Shaping a minibinder against a Bacteroidota endonuclease/exonuclease/phosphatase domain

The starting design is a helical minibinder of 91 residues that rests its first and fourth helices against the target, an endonuclease/exonuclease/phosphatase domain-containing protein from Bacteroidota. Nothing here is measured in a lab: every structure and every effect is a computed prediction.

Target sequence: MKKLFYFLAVIVLLASCNSKPIDLNVMSFNIRYDNPDDSLNNWQYRKDVAAKTIKSQNADIVGTQEVLVNQLNDLKSRLPEYNAIGVGREDGIEKGEYSAILYKKDRFKEIKSGYFWLSETPEVAGSKGWDGACERIATWAILEDISSKKQLFFINTHLDHVGKIARQEGVTLLLSRANALANGLPIIMTGDFNATPESDVIKHVTDVNSPEHLIHSKDIAVEKSGTDWTFHGFGKVPMERREFIDYVFVSKGIKVAKHSVLPEKLDDIFISDHSVVVAQIEIK

Starting binder sequence: RREEEREAKRALQRLAERLHRLYRRAYYFRYFGITEEDIRAFEEFEESLERFRKHYRRYLANEENRRRFFRMVENFERLQRYMREQLEEEE

Backbone model:
Amino acid sequence: MKKLFYFLAVIVLLASCNSKPIDLNVMSFNIRYDNPDDSLNNWQYRKDVAAKTIKSQNADIVGTQEVLVNQLNDLKSRLPEYNAIGVGREDGIEKGEYSAILYKKDRFKEIKSGYFWLSETPEVAGSKGWDGACERIATWAILEDISSKKQLFFINTHLDHVGKIARQEGVTLLLSRANALANGLPIIMTGDFNATPESDVIKHVTDVNSPEHLIHSKDIAVEKSGTDWTFHGFGKVPMERREFIDYVFVSKGIKVAKHSVLPEKLDDIFISDHSVVVAQIEIK
Amino acid sequence: RREEEREAKRALQRLAERLHRLYRRAYYFRYFGITEEDIRAFEEFEESLERFRKHYRRYLANEENRRRFFRMVENFERLQRYMREQLEEEE
Repeated sequence: MKKLFYFLAVIVLLASCNSKPIDLNVMSFNIRYDNPDDSLNNWQYRKDVAAKTIKSQNADIVGTQEVLVNQLNDLKSRLPEYNAIGVGREDGIEKGEYSAILYKKDRFKEIKSGYFWLSETPEVAGSKGWDGACERIATWAILEDISSKKQLFFINTHLDHVGKIARQEGVTLLLSRANALANGLPIIMTGDFNATPESDVIKHVTDVNSPEHLIHSKDIAVEKSGTDWTFHGFGKVPMERREFIDYVFVSKGIKVAKHSVLPEKLDDIFISDHSVVVAQIEIK
Repeated sequence: RREEEREAKRALQRLAERLHRLYRRAYYFRYFGITEEDIRAFEEFEESLERFRKHYRRYLANEENRRRFFRMVENFERLQRYMREQLEEEE
């Protein structure tokens, strides 16, 4: 009885002492996997500007997609101030694309992390979900801001581009797992959802009638900049076919000062075939 | 017999690599449309699957080999359905 009461009192005191808000720059960044067919836009020509983009935006946490193990190593070598979390989607080790999370190691303590497949068997490495064409993985972390002691739940993924059911069921699984794992913590969800804001998939994520819903950070941002699309195919996609498919979602209570879709190029080099999305958020 | 098994494994691996390339091509159907080359690539792959099935019947008598091959067939049929859906949306 007394020890349980003391434990509850300690929790309350810690929450009170760390009530000051924290500001974060959060990024969703599909880096485009290393593909020789990209020719003058392949990874060898983009890796420096990819790392420079993360650094110049002063990104605190980055959800990345389409990251092969060599690309992850190239980023880690250029960004020594970041830790990386993730595994390859094909085998749960290093084969295939990562949905890796990068975070500033001098700002955050990693309390817990993990990953699961967007499938009927989420704990089975390399499992494909429903009608999906590819293995799809979600990577998550509970991170503690060292200065304030505030904790947050961050999850990053890349939904299937072929399977309509896979995208819908994948979002259901993501929301269920994120809410359970976060257990009341603020939630940030990043990713390439291969779905537009008007789609049933995104309407499901943002359905205010669901207790598990999240908010598209662009919708509540005080300041907005950039285009209304995020996929441009290294500038080759016709303007009328470009779509907004890359997101930063936040849970209720998170404020968004700015939402930015970054320019396609840095130093006259395409950063990726997707635009980088940045949200400046405040967690209370 | 061991030679035929090695041949079949190499052929199946080449089919798997081609299927991965078809998945990557399919990503662009929404953005660039579907070309005659895309349609031909899918048709050629379907023919290659049938040739494999006919040529390597002994290899496919083994249950594990058969399951692997028909999972590939199923995955390809999924992509064919996706391409058909995208062609209908283009119209």

On binder helix 1, Y23 lies against target A133, R24 against target Y33, and Y27 against target H161 and F231. Further along, binder Y31 and F32 cover the loop around target V237, and binder R30 pairs with target E243. On helix 4, R78 meets target D131 and G132, while L79 and Y82 lean on target V162. Each variant is made from, and compared with, the best design so far, called the reference.

What happens when Y31I + F32L replaces neighboring rings on helix 1 with aliphatic side chains?

Result: The pair is predicted to destabilize the complex, and the reference stays. Binder Y31 normally touches target F231 and V237 and hydrogen bonds to E243, while binder F32 covers target K236, V237 and P238. The variant cannot be placed reliably, so lost coverage of this loop is only a plausible explanation.

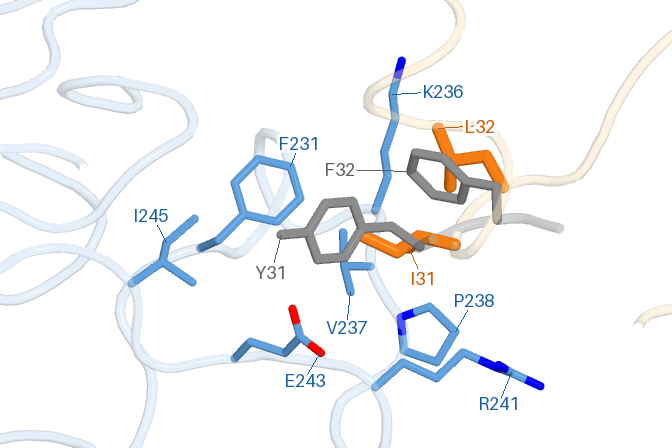
Y31I + F32L near target F231, V237, P238 and E243, with old side chains in gray, new ones in orange and target residues in blue. Here and below, any dashes link polar atoms that lie close in one sampled model; the text follows the consensus of the predictions, so the two can differ.

How does the short, neutral amide of R78N fare on helix 4?

Result: A large stabilization is predicted, and this variant becomes the reference. The arginine hydrogen bonds to the backbone of target G132; asparagine reaches the backbones of both D131 and G132. Elsewhere, binder Y23 gains hydrogen bonds to target R136 and D160, and binder R30 loses both a close approach to the like-charged target R167 and a bond to the target N194 backbone. The shorter side chain may let the whole binder settle differently.

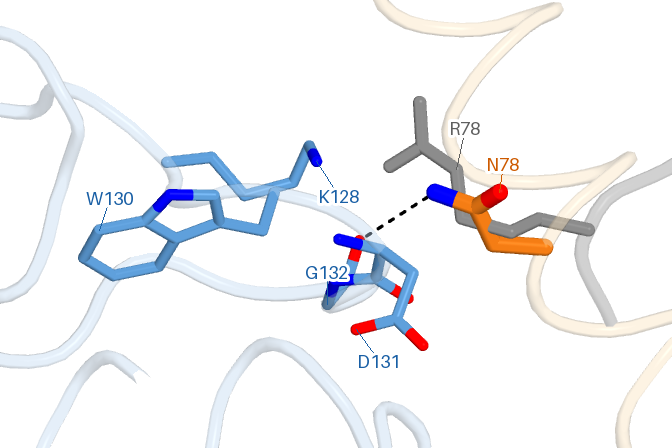
R78N beside target K128, W130, D131 and G132.

What about R24L + N75D, which removes a positive charge from helix 1 and adds a negative one to helix 4?

Result: Predicted stability is essentially unchanged, so neither mutation is kept. Binder D75 forms a salt bridge with target K128, but L24 only grazes target Y33, where arginine packs and hydrogen bonds. Binder Y27 and N78 also lose their bonds to target N194 and G132, respectively. Gains and losses may cancel.

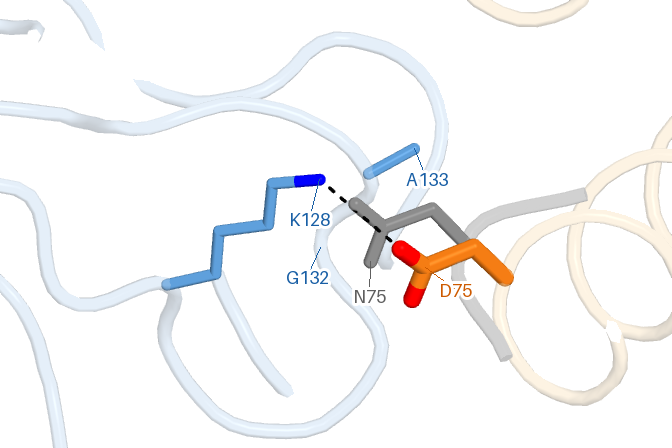
N75D beside target K128, G132 and A133.

Suppose Y82D puts a carboxylate in place of a ring on helix 4?

Result: This is predicted to destabilize the complex severely, and it is dropped. The tyrosine rests on target V162, and the variant has no dependable docked position. A short, charged group is probably a poor partner for a nonpolar valine.

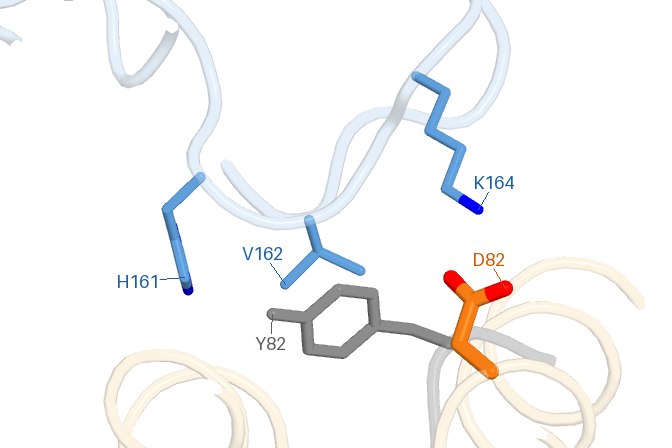
Y82D with target H161, V162 and K164.

Which way does H20N + Y27R, both on helix 1, move things?

Result: Together they are predicted to stabilize the complex, and both enter the reference. Binder position 20 gives up a faint contact with target R89. Binder R27 keeps the tyrosine's contact with target H161, but not its packing on F231 or its bond to N194. Meanwhile binder Y28 gains packing on target F231, and binder E74 pairs with target K128. The benefit may be indirect, and neither mutation can be credited alone.

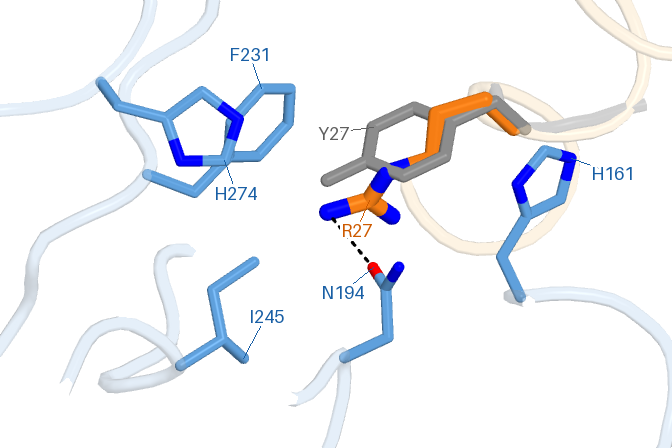
Y27R among target H161, N194, F231 and H274.

What follows from Y23W + E85K, a larger ring on helix 1 and a charge reversal on helix 4?

Result: Strong destabilization is predicted, and the reference stands. Binder Y23 nestles among target A133, C134, D160, H161 and V162 and hydrogen bonds to R136 and D160, whereas binder E85 hardly reaches target K164. That makes Y23W the likelier cause, but the mutations are not separated, and the variant yields no trustworthy arrangement to inspect.

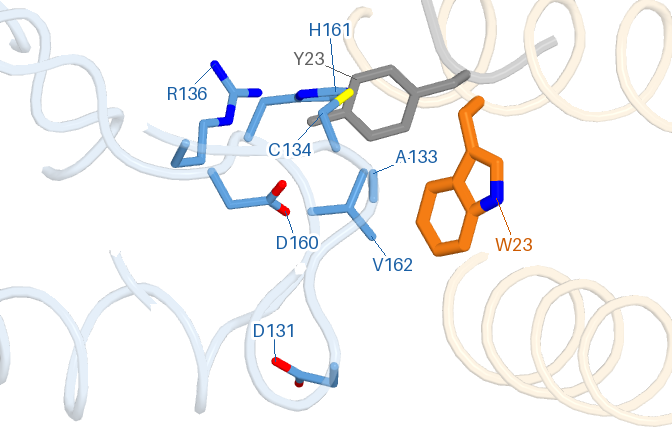
Y23W among target A133, C134, R136, D160 and H161.

How does the flexible side chain of Y31M compare with the ring?

Result: The complex is predicted to be greatly destabilized, so tyrosine stays. Binder Y31 lies against target F231, V237, R241 and E243, with a side-chain hydrogen bond to E243. With methionine, the binder's placement is uncertain. Hydrophobic character alone seems insufficient here; the flat ring, the hydroxyl or both may matter.

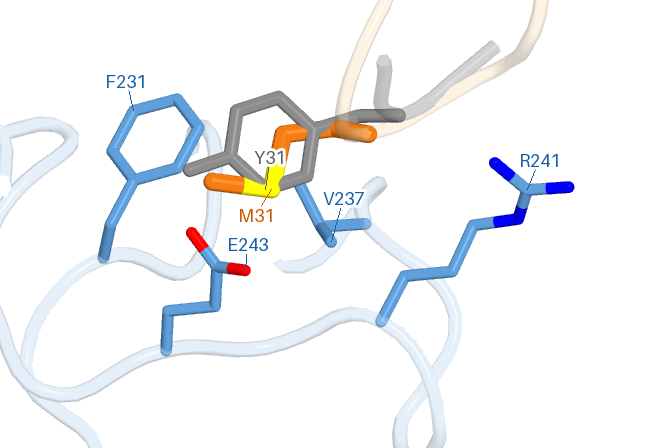
Y31M near target F231, V237, R241 and E243.

And if R27L makes position 27 nonpolar?

Result: Leucine is predicted to destabilize the complex sharply and is not kept. Both side chains touch target H161, so that contact does not explain the difference. However, binder Y23 loses its hold on target D160, and the salt bridge from binder E74 to target K128 disappears. Arginine may help maintain the seating that supports these contacts.

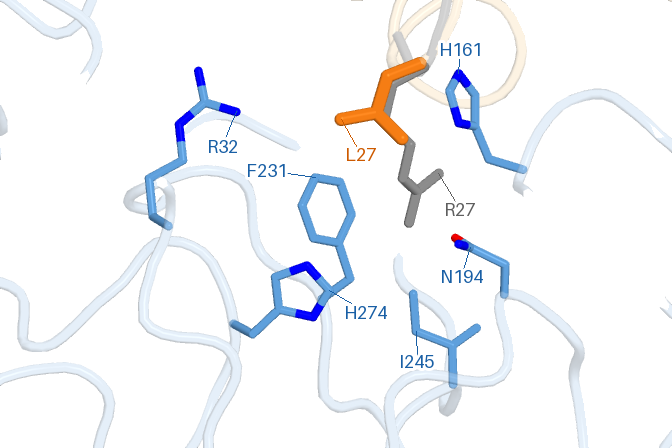
R27L among target R32, H161, N194, F231 and H274.

What does a bulky indole do at position 24, in R24W?

Result: It is predicted to destabilize the complex by a wide margin, leaving the reference unchanged. Binder R24 lies on target Y33 and pairs with E97, although it sits near the positive target R89. Tryptophan touches target Y33, E66 and E97 but cannot form the salt bridge. Binder Y23, E74 and N75 all lose contacts, suggesting that the bulk displaces the binder.

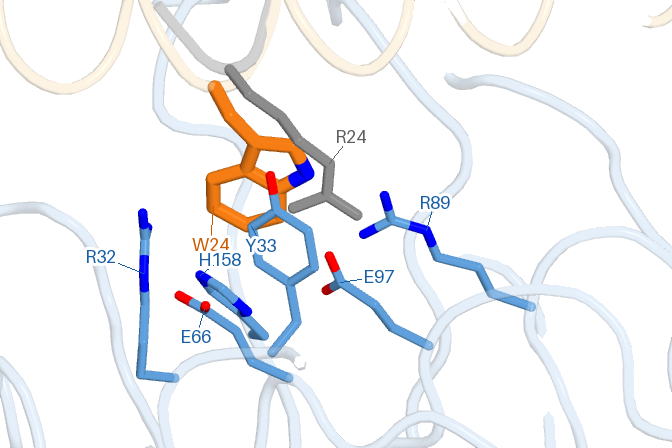
R24W beside target Y33, E66, R89 and E97.

What if R24G removes that side chain altogether?

Result: The prediction is again a large destabilization, and the mutation is discarded. Glycine makes no lasting contact with the target. Binder Y23 gains a bond to the backbone of target A133 but loses those to R136 and D160. Glycine's low helix propensity may add to the cost.

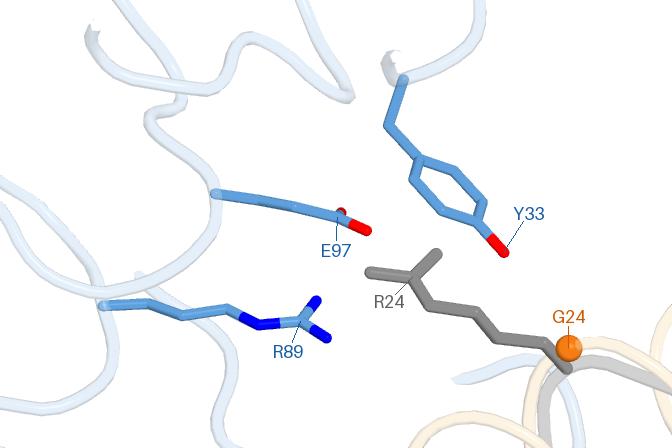
R24G beside target Y33, R89 and E97.

Where does Y31I + E74L lead, with an aliphatic replacement on each contacting helix?

Result: This variant is predicted to destabilize the complex heavily and is set aside. It removes both the ring that lies against target F231 and V237 and the carboxylate that pairs with target K128. No reliable placement emerges, so the loss cannot be apportioned, though Y31M already shows that position 31 is sensitive.

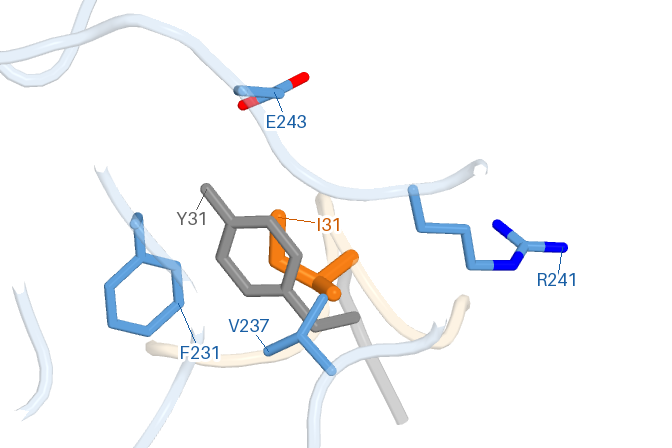
Y31I near target F231, V237, R241 and E243.

How does tryptophan behave with a different companion, in Y23W + L79M?

Result: A steep predicted destabilization leaves the reference in place. Binder W23 touches target A133, C134 and H161 and hydrogen bonds to H161, but lacks tyrosine's bonds to R136 and D160. Binder E74 also loses target K128. Binder position 79 only brushes target V162 with either side chain, so suspicion falls on Y23W, without proof.

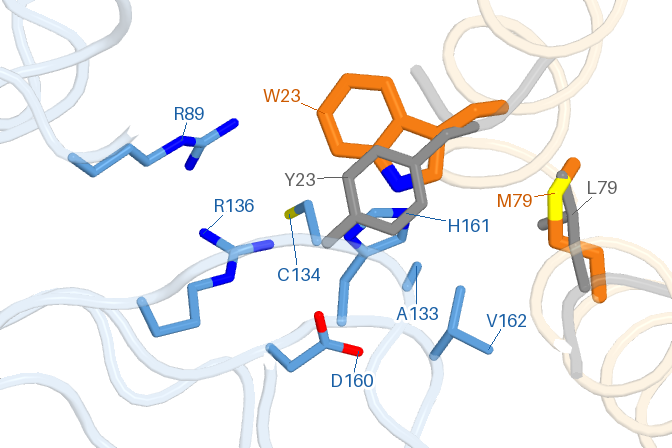
Y23W + L79M with target A133, R136, D160, H161 and V162.

What comes of R24H, which places an imidazole on helix 1?

Result: Histidine is predicted to stabilize the complex, and the variant becomes the reference. Binder H24 packs against target Y33 and E66 and hydrogen bonds to E97, without arginine's like-charge approach to target R89. Binder N20 now bonds to that R89, and binder Y28 to target D273. A modest polar ring seems to supply contacts that glycine and leucine lack, without the bulk of tryptophan.

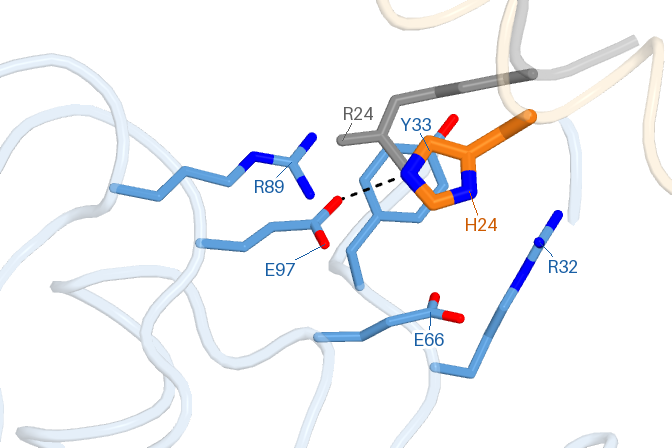
R24H beside target Y33, E66, R89 and E97.

What is the effect of removing a hydroxyl with Y82F?

Result: The complex is predicted to be about as stable as before, and tyrosine is retained. Both rings rest on target V162, which suggests that the hydroxyl contributes little.

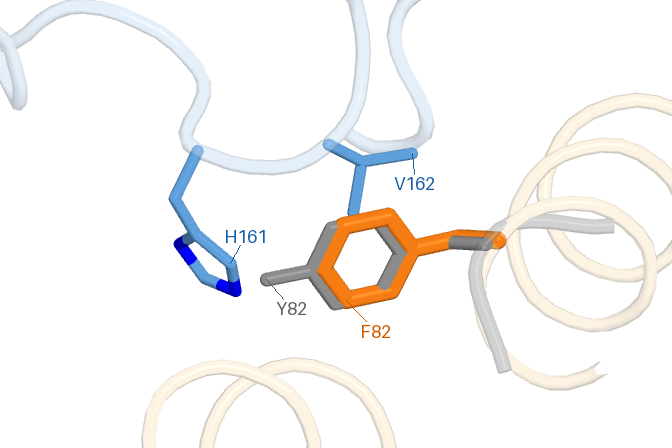
Y82F with target H161 and V162.

And what of Y82V, a small, branched side chain in the same place?

Result: Valine is predicted to destabilize the complex and is not adopted. It still touches target V162, but binder Y23 loses a hydrogen bond to target H161. Taken with the aspartate and phenylalanine variants, this suggests that a broad aromatic face suits the site better than a small side chain.

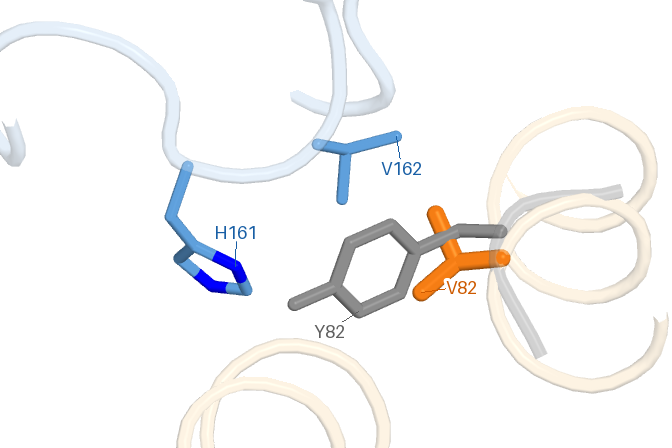
Y82V with target H161 and V162.

The best design overall carries H20N + R24H + Y27R + R78N. Its complex is predicted to be far more stable than the starting one, and its interface is modelled with confidence.

Final binder sequence: RREEEREAKRALQRLAERLNRLYHRARYFRYFGITEEDIRAFEEFEESLERFRKHYRRYLANEENRRRFFRMVENFENLQRYMREQLEEEE

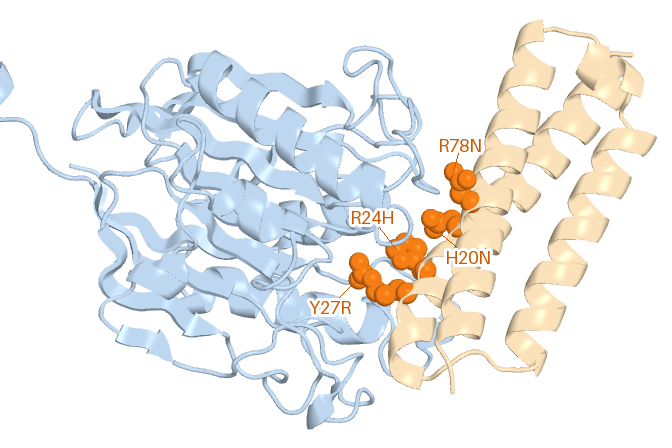
The whole final complex, with the target in pale blue, the binder in pale orange and side chains that differ from the start as orange spheres.

So what does this target want from a binder? On helix 1, the predictions favor tyrosine at 23, bonding to target R136, D160 and H161, and tyrosine at 31, lying on target F231 and V237 and bonding to E243, with binder F32 alongside. They favor a compact polar ring at 24, next to target Y33 and E97. At 27 they favor arginine, which in the final model pairs with target D192 and hydrogen bonds to target H158, N194 and H274.

On helix 4, they favor a short amide at 78 against the target G132 backbone and an aromatic ring at 82 over target V162. The salt bridge from binder E74 to target K128 accompanies the best designs, though it is never tested alone. The predictions argue against aliphatic replacements at 27 and 31, glycine or tryptophan at 24, aspartate or valine at 82, and probably tryptophan at 23.